# Designing a minibinder against an AMP-dependent synthetase/ligase domain

A tryptophan, with its broad, flat ring, sits among leucines and charged residues on one helix of our target, an AMP-dependent synthetase/ligase domain-containing protein from *Antrihabitans stalactiti*. The structures described here, and whether each change raises or lowers binding, come from computation and have not been checked by experiment.

Target: MTTTTIQTQTAASFITTLTDASDIALPVELELWTNRLARLLMSLGAREGAPVAMVLTASVESLVSRSAITKTGATVVHGDSVAGQTIKVGVTTKSHRPALSNDIDWLLLDDLSTVRRYMTSSDAPVTAVERAQAA

Starting binder, 88 residues: MERYGLSEEEVEELLKELEEGKEEYGLSAEGPFEEQFKVELLYRARKDPSFLKRQREIYREFAKGEGELEEYFEKLFDYFERLVKRRQ

Backbone model:
Amino acid sequence: MTTTTIQTQTAASFITTLTDASDIALPVELELWTNRLARLLMSLGAREGAPVAMVLTASVESLVSRSAITKTGATVVHGDSVAGQTIKVGVTTKSHRPALSNDIDWLLLDDLSTVRRYMTSSDAPVTAVERAQAA
Amino acid sequence: MERYGLSEEEVEELLKELEEGKEEYGLSAEGPFEEQFKVELLYRARKDPSFLKRQREIYREFAKGEGELEEYFEKLFDYFERLVKRRQ
């Protein structure tokens, strides 16, 4: 089945639909943000089958982060633990960080060092070769 | 530098309006993606009120069944609809 496929297609279709329906670059900008974040996540270990933690208040940040994790082939985990799995990488913000596991390598979306790394990542579409090499 | 044909003054004005209303609607602007999204959405909605309605339906469908994300976008679009009405 199809839950992951449906989710992936819905996100990509949603951004494409916005592009087709408007001369506004808003859907394109979300896709570009997602591509940059996906690459940063892959550099930290996000890959097919890997759990990636996401602890974010519902926001544009959570939308972009969920899409970026999905682009890497990784699985979104809400919270900082999953029974039977070791989580290496996560996405959150400074306000959430103090209550979260120290065993996870957290990207803080509102931290200057994260922003600096993110801004140097390519915004081109993530390729199958790149995902395969991250695995 | 210009974003979608906006001067720096226009961007600052939009950011000021967003800040003034966000506490009333309980919306956060913590992060680079959310701020840019809100500015671009408000700018386009002011130029074409039907744009806001179309975008609302698209994000409603995207967030359908996603609990808190669904609520977030409904609040966000309620807020933008009121901002557009205030300026008319």
């Amino acid at each position: 089945m199809t839950t992951t496929t449906i989710q992936t297609q819905t996100a990509a279709s949603f951004i494409t639909t916005l592009t087709d329906a408007s001369d506004i670059a808003l859907p394109v900008e979300l896709e570009l943000w997602t591509n940059r974040l996906a690459r940063l996540l892959m550099s930290l270990g996000a890959r097919e089958g890997a759990p990636v933690a996401m602890v974010l208040t519902a926001s544009v940040e959570s939308l972009v982060s969920r899409s970026a994790i999905t682009k890497t082939g990784a699985t979104v985990v809400h919270g900082d633990s999953v029974a039977g799995q070791t989580i290496k990488v996560g996405v959150t913000t400074k306000s959430h960080r103090p209550a979260l596991s120290n065993d996870i390598d957290w990207l803080l979306l509102d931290d200057l060092s994260t922003v600096r790394r993110y801004m140097t990542s390519s915004d081109a579409p993530v390729t199958a070769v790149e995902r395969a090499q991250a695995a | 530098m210009e974003r979608y044909g906006l001067s720096e003054e226009e961007v600052e004005e939009l950011l000021k309006e967003l800040e003034e209303g966000k506490e009333e609607y309980g919306l956060s602007a913590e992060g680079p993606f959310e701020e840019q999204f809100k500015v671009e959405l408000l700018y386009r909605a002011r130029k074409d009120p039907s744009f806001l309605k179309r975008q609302r339906e698209i994000y409603r469908e995207f967030a359908k069944g996603e609990g808190e994300l669904e609520e977030y976008f409904e609040k966000l679009f309620d807020y933008f609809e009121r901002l557009v009405k205030r300026r008319q």

Each step makes one or more swaps in the incumbent, the best design so far, and is compared with it. The starting design has no reliably modelled position on the target.

## Step 1: G31R

Binder G31 lies in a loop just before helix 2, and no contacts can yet be assigned to it. Arginine here is predicted to diminish binding. The binder still cannot be placed with confidence, so contacts offer no explanation.

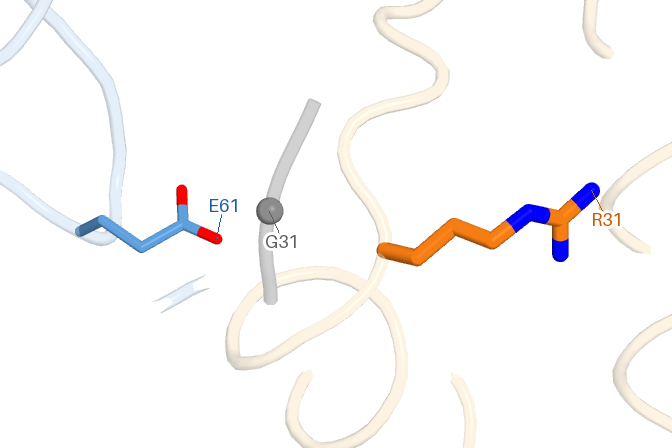
G31R near target E61, with the old side chain in gray, the new one in orange and target residues in blue. In every panel, a dashed line is a polar contact in that particular model; the description keeps to bonds found in a majority of the models.

## Step 2: F33Y

Binder F33, on helix 2, likewise has no established partners. Adding a hydroxyl to its ring is predicted to diminish binding. The placement stays uncertain, and the swap is dropped.

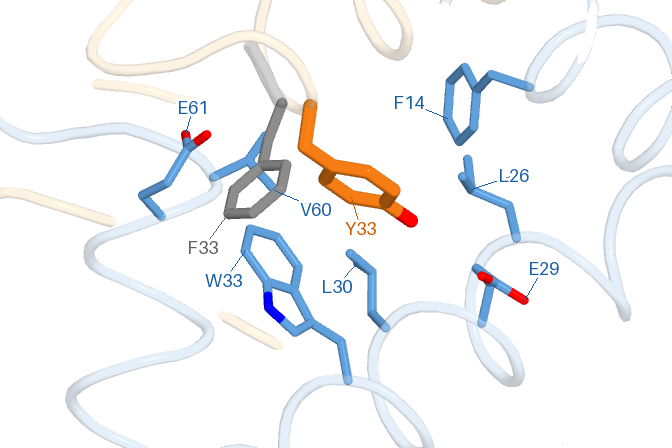
F33Y with target residues including L30, W33 and E61, the old binder overlaid on the new pose.

## Step 3: E34D + E66L + L69M

These swaps shorten an acid on helix 2, make a loop position hydrophobic and put a more flexible side chain on helix 4. None of the old residues has a known contact. Together they are predicted to diminish binding, and no dependable interface emerges to show why.

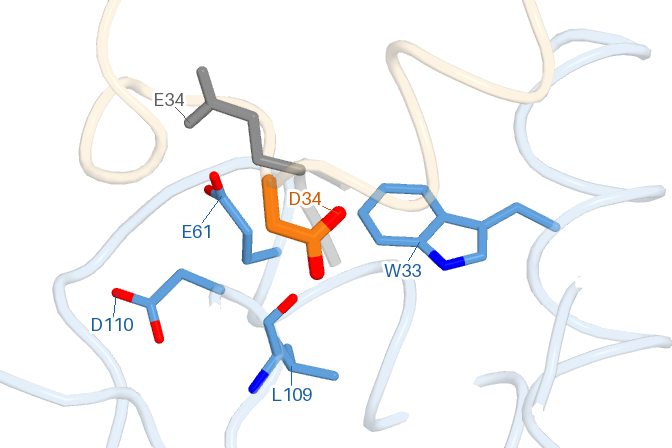
E34D with target W33, E61, L109 and D110, the old binder overlaid on the new pose.

## Step 4: E30F + F33Y + R44L + E66Y

Tyrosine returns at binder position 33, while three charged residues, also without assignable contacts, become aromatic or aliphatic. The prediction is diminished binding. Extra hydrophobic surface does not settle the pose, and the starting design remains the incumbent.

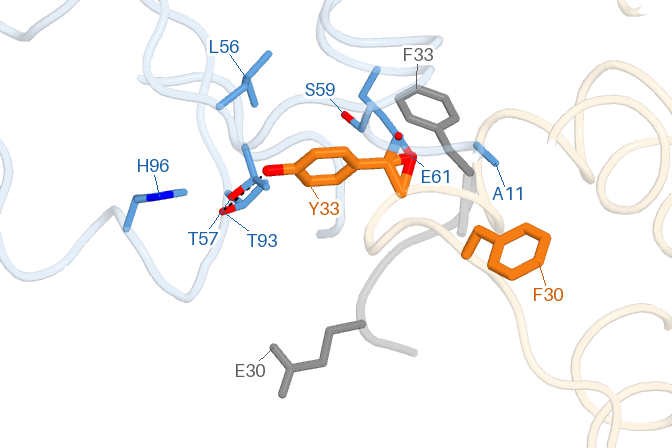
F33Y and E30F with target residues including T57, S59 and E61.

## Step 5: E2K + L14E + L42A

A charge is reversed near the binder's N-terminus, and leucines on helices 1 and 2 are replaced, all at positions with no known partners. This set is predicted to boost binding greatly and becomes the incumbent.

The binder now has a credible pose, yet none of the new residues makes a consistent target contact. The effect may be indirect, perhaps through how the binder's helices sit together, and cannot be assigned to any one swap.

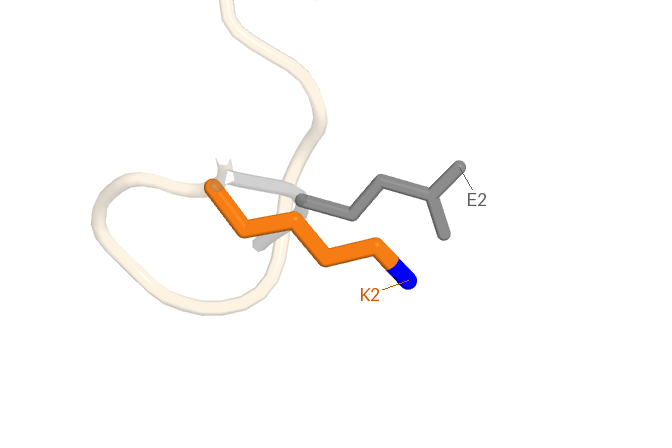
E2K, with the old binder overlaid on the new pose and no target residue near enough to draw.

## Step 6: Q36R

Binder Q36, on helix 2, lies against the target's tryptophan, W33, and hydrogen-bonds to it. Arginine is predicted to boost binding by a large margin and is carried forward.

The new side chain still rests on W33 and forms a salt bridge with target E29. Arginine probably suits this spot because it can cover an aromatic ring while reaching a polar partner beyond it. Elsewhere, binder L6 gains packing and a backbone hydrogen bond with target M119, and binder Y4 meets target A124, while binder F62 leaves target L63.

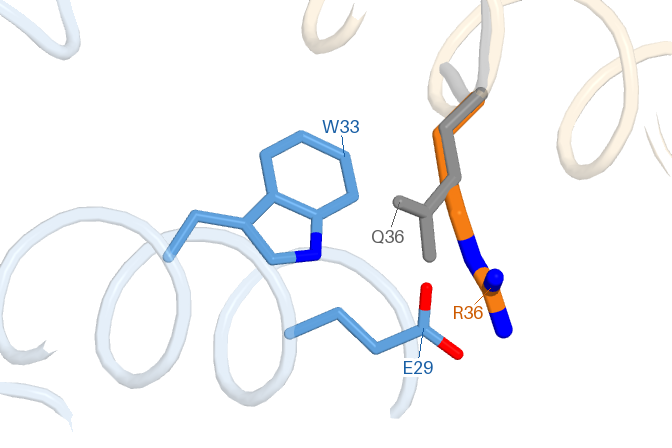
Q36R beside target E29 and W33.

## Step 7: L6Y + F62H + A63V + V84I

Binder L6, in the N-terminal loop, holds target M119, and binder F62, on helix 3, touches target I6 and F14. Binder A63 and V84 have no regular partners. The four swaps are predicted to boost binding, and all enter the incumbent.

Binder Y6 keeps the backbone bond and spreads across target W33, R36 and M119, while binder H62 sits against target F14 and L63. The new V63 and I84 stay out of the interface. Binder R3 gains a backbone hydrogen bond to target S122, and binder R36 now bonds to target Y118, though some packing on M119, A124 and F14 of the target is lost. The tyrosine's wider reach is a plausible contributor, but this step does not isolate it.

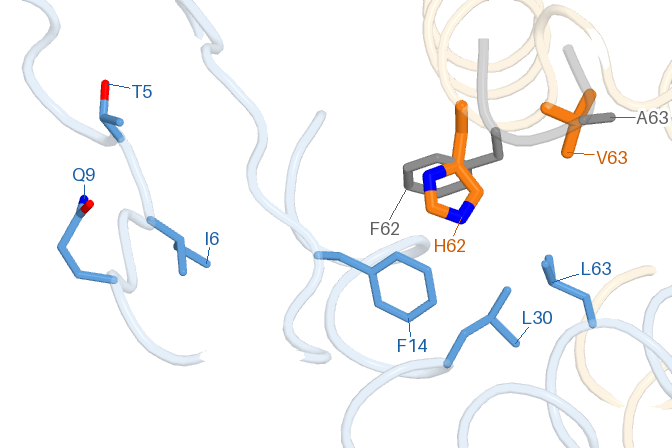
F62H and A63V with target residues including I6, F14 and L63.

## Step 8: L15V

Binder L15, on helix 1, grazes target L112, V115 and M119. Shortening it to valine is predicted to diminish binding, so leucine stays. Only a faint contact with L112 survives, suggesting that even loose coverage of this hydrophobic patch helps. Valine is also less comfortable in a helix.

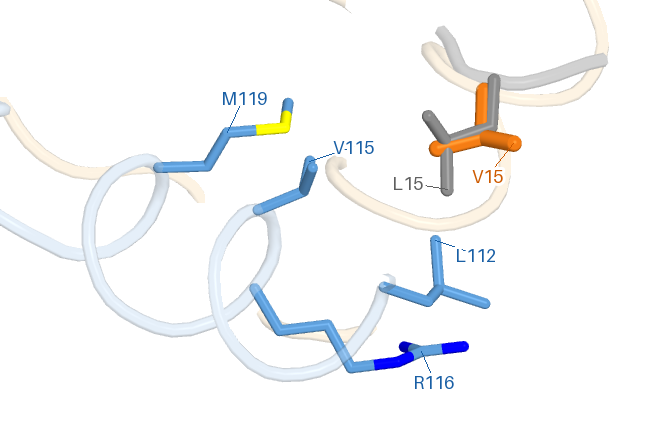
L15V facing target L112, V115, R116 and M119.

## Step 9: G31K

In the incumbent, binder G31 just brushes target E61. Lysine is predicted to diminish binding sharply.

It does lie against E61, but the binder shifts. Binder V11 gains contact with target R116, while binder R3, Y6 and R36 lose their links to target S122, W33 and Y118, respectively. Since arginine also fared poorly here, the loop may need glycine's small size or backbone freedom more than a positive charge near E61.

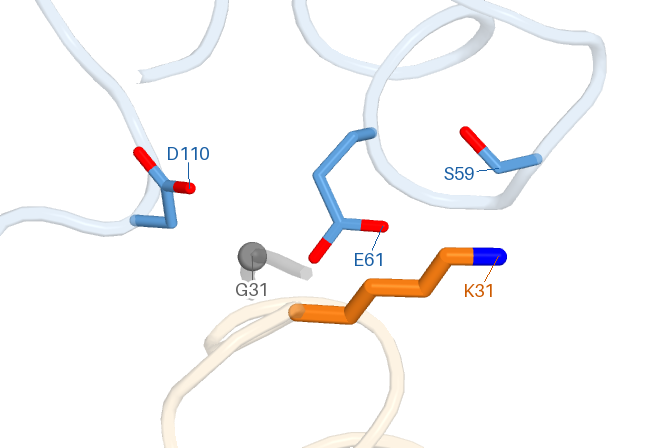
G31K with target S59, E61 and D110.

## Step 10: Y6E + V11Q + H62Q + Y72F

Binder Y6 and V11 both cover target M119, with Y6 also spanning target W33 and R36. Binder H62 meets target F14 and L63, and binder Y72, on helix 4, lies along target A58, S59 and V60. A steep drop in binding is predicted for this combination.

Binder F72 keeps the same packing, but E6 and Q11 disengage and Q62 makes only glancing contacts. The pose moves, adding bonds around target V60 and E61 while breaking the salt bridge from binder E12 to target R116. Polar side chains are probably poor covers for the methionine, although the swaps cannot be separated.

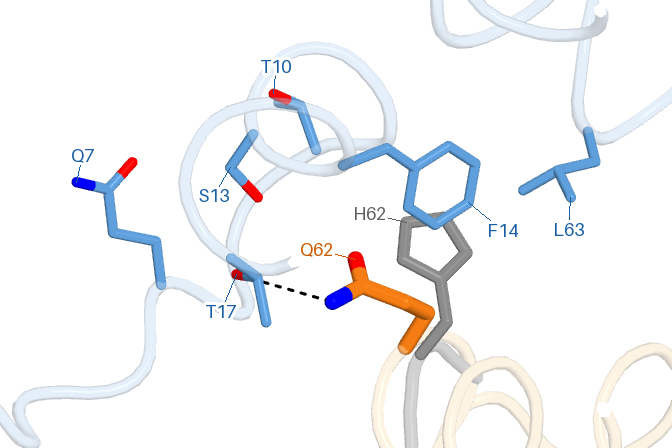
H62Q with target residues including T10, F14, T17 and L63.

## Step 11: G5E + Y6V + F33R + Q55R

Binder G5 skims the target around M119 to S122, next to Y6 and its hold on W33, R36 and M119. Binder F33 nestles among target W33, L37, E61, V64, L109 and Y118. Binder Q55, on helix 3, touches target L26 and bonds to the backbone of D23. The set is predicted to diminish binding severely.

In the shifted pose, binder E5 and V6 lose contact and R33 keeps only the tryptophan. Binder R55 forms a salt bridge with target E29, which apparently cannot make up for the missing aromatic packing.

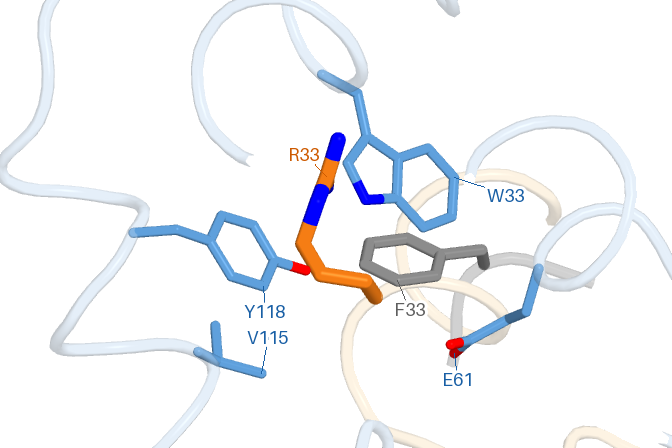
F33R with target W33, E61, V115 and Y118, the old binder overlaid on the new pose.

## Step 12: H62N

Binder H62 rests on target F14 and L63. Asparagine is predicted to leave binding about the same, and the incumbent stands.

The smaller residue makes no lasting contact, and binder R36 trades its bond to target Y118 for a salt bridge with E29. The histidine's packing therefore seems dispensable, which hints that it contributed little in step 7.

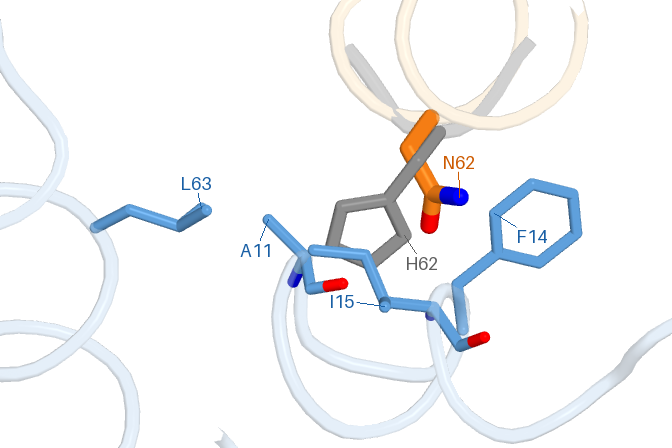
H62N with target A11, F14, I15 and L63.

## Step 13: E30Q + L41M + R44K + Y59F

Binder E30 lightly touches target T57 and D110. On helix 2, binder L41 meets target L26 and R44 bonds to the backbone of target S22. On helix 3, binder Y59 covers target P27 and L30. These chemically conservative swaps are predicted to diminish binding greatly.

Binder M41 and F59 keep their partners, Q30 grazes target E61, and K44 pairs with target E29 in place of S22. The pose shifts, and the same links to target S122, W33 and Y118 break as in step 9. Small local changes may thus unseat distant contacts, though which swap does so is unclear.

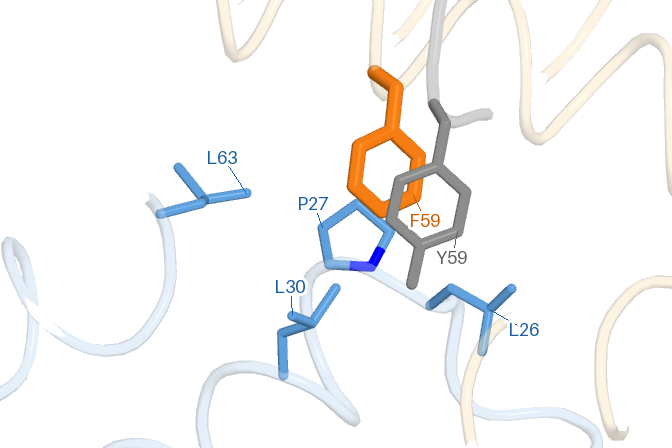
Y59F with target L26, P27, L30 and L63.

## Step 14: K2N

Binder K2 makes only slight contact with target R36 and D123. With asparagine, binding is predicted to diminish sharply.

Position 2 loses contact and the pose changes. Binder Y4 finds target A25, but binder R3 lets go of target S122 and binder Y6 leaves target W33 and R36. Lysine may help orient the N-terminal loop through attraction to D123. That would fit step 5, although such faint contacts do not fully explain so large an effect.

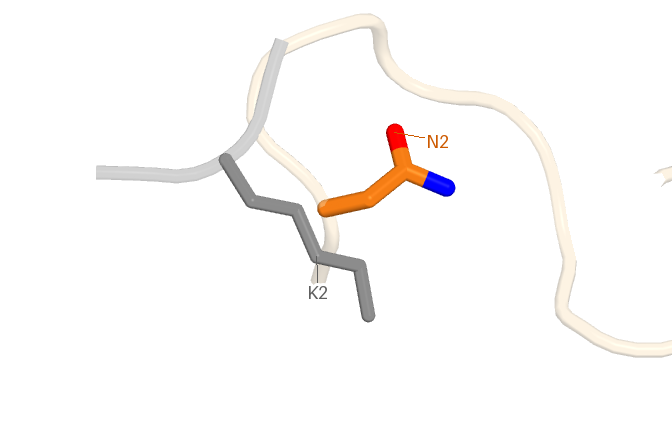
K2N, with the old binder overlaid on the new pose and no target residue within drawing range.

## Step 15: G31A + R54G + Y59H + L69K

Binder G31 lies near target E61, binder R54 forms a salt bridge with target D23, binder Y59 covers target P27 and L30, and binder L69 touches target A58 and S59. Changing all four is predicted to diminish binding heavily.

The binder can no longer be placed reliably. Removing the salt bridge, putting glycine into helix 3, making two packing residues more polar and enlarging position 31 could each contribute.

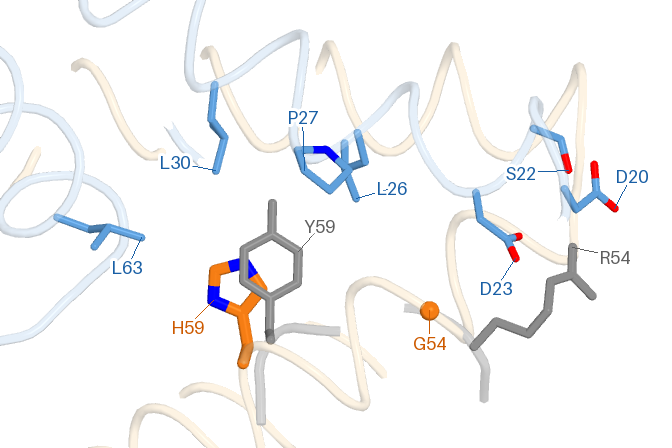
Y59H and R54G with target residues including D23, P27 and L30, the variant overlaid on the earlier pose.

## Step 16: Y6L + V11T + G31P + E66N

Binder Y6 spans target W33, R36 and M119, and binder V11 also touches M119. Binder G31 sits by target E61, while binder E66 forms a salt bridge with target R66. These swaps are predicted to diminish binding by a wide margin.

Binder L6 retains only the backbone bond to M119, T11 still touches that methionine, and P31 stays near E61. The R66 salt bridge disappears and the pose shifts. The lost ring, the lost charge and a stiffer loop are all possible causes.

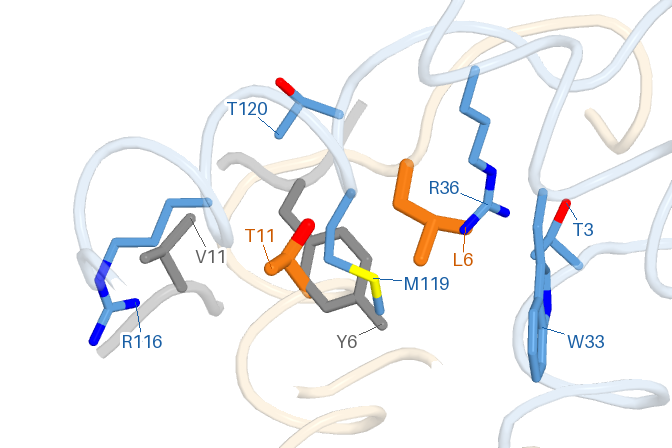
Y6L and V11T with target residues including W33, R36 and M119.

## The best design

The incumbent from step 7 is the best overall. It carries E2K + L6Y + L14E + Q36R + L42A + F62H + A63V + V84I, has a confidently modelled interface and is predicted to bind far better than the start.

Final binder: MKRYGYSEEEVEEELKELEEGKEEYGLSAEGPFEERFKVELAYRARKDPSFLKRQREIYREHVKGEGELEEYFEKLFDYFERLIKRRQ

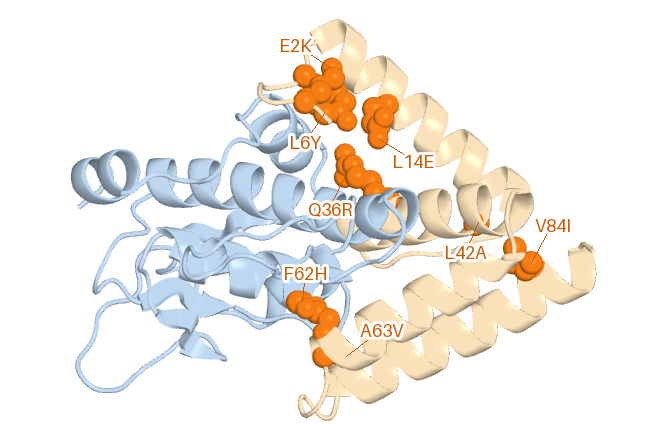
The final complex, with the target in pale blue, the binder in pale orange and side chains that differ from the start as orange spheres.

## What this target wants

The predictions favor a binder that surrounds target W33, using phenylalanine at position 33, arginine at 36 and tyrosine at 6. The arginine has the clearest support, since it was tested alone. Beside this cluster, they favor nonpolar cover for target M119 and its neighbors from binder V11 and L15, with lysine at 2 and backbone bonds from the N-terminal loop to target M119 and S122.

Binder F37, L41, F51 and Y59 cover the hydrophobic patch at target L26, P27 and L30, while L69, Y72 and F73 lie along target A58 to L63. Salt bridges join binder E12, R54 and E66 to target R116, D23 and R66, respectively. Support for these positions comes from the modelled structure and grouped swaps only. Position 62 tolerates either histidine or asparagine.

The predictions argue against replacing binder G31, shortening L15, exchanging K2 for asparagine, or giving up the aromatic rings at 6 and 33. A new contact is a poor trade when it comes with a shifted pose that loosens the hold around the target's tryptophan.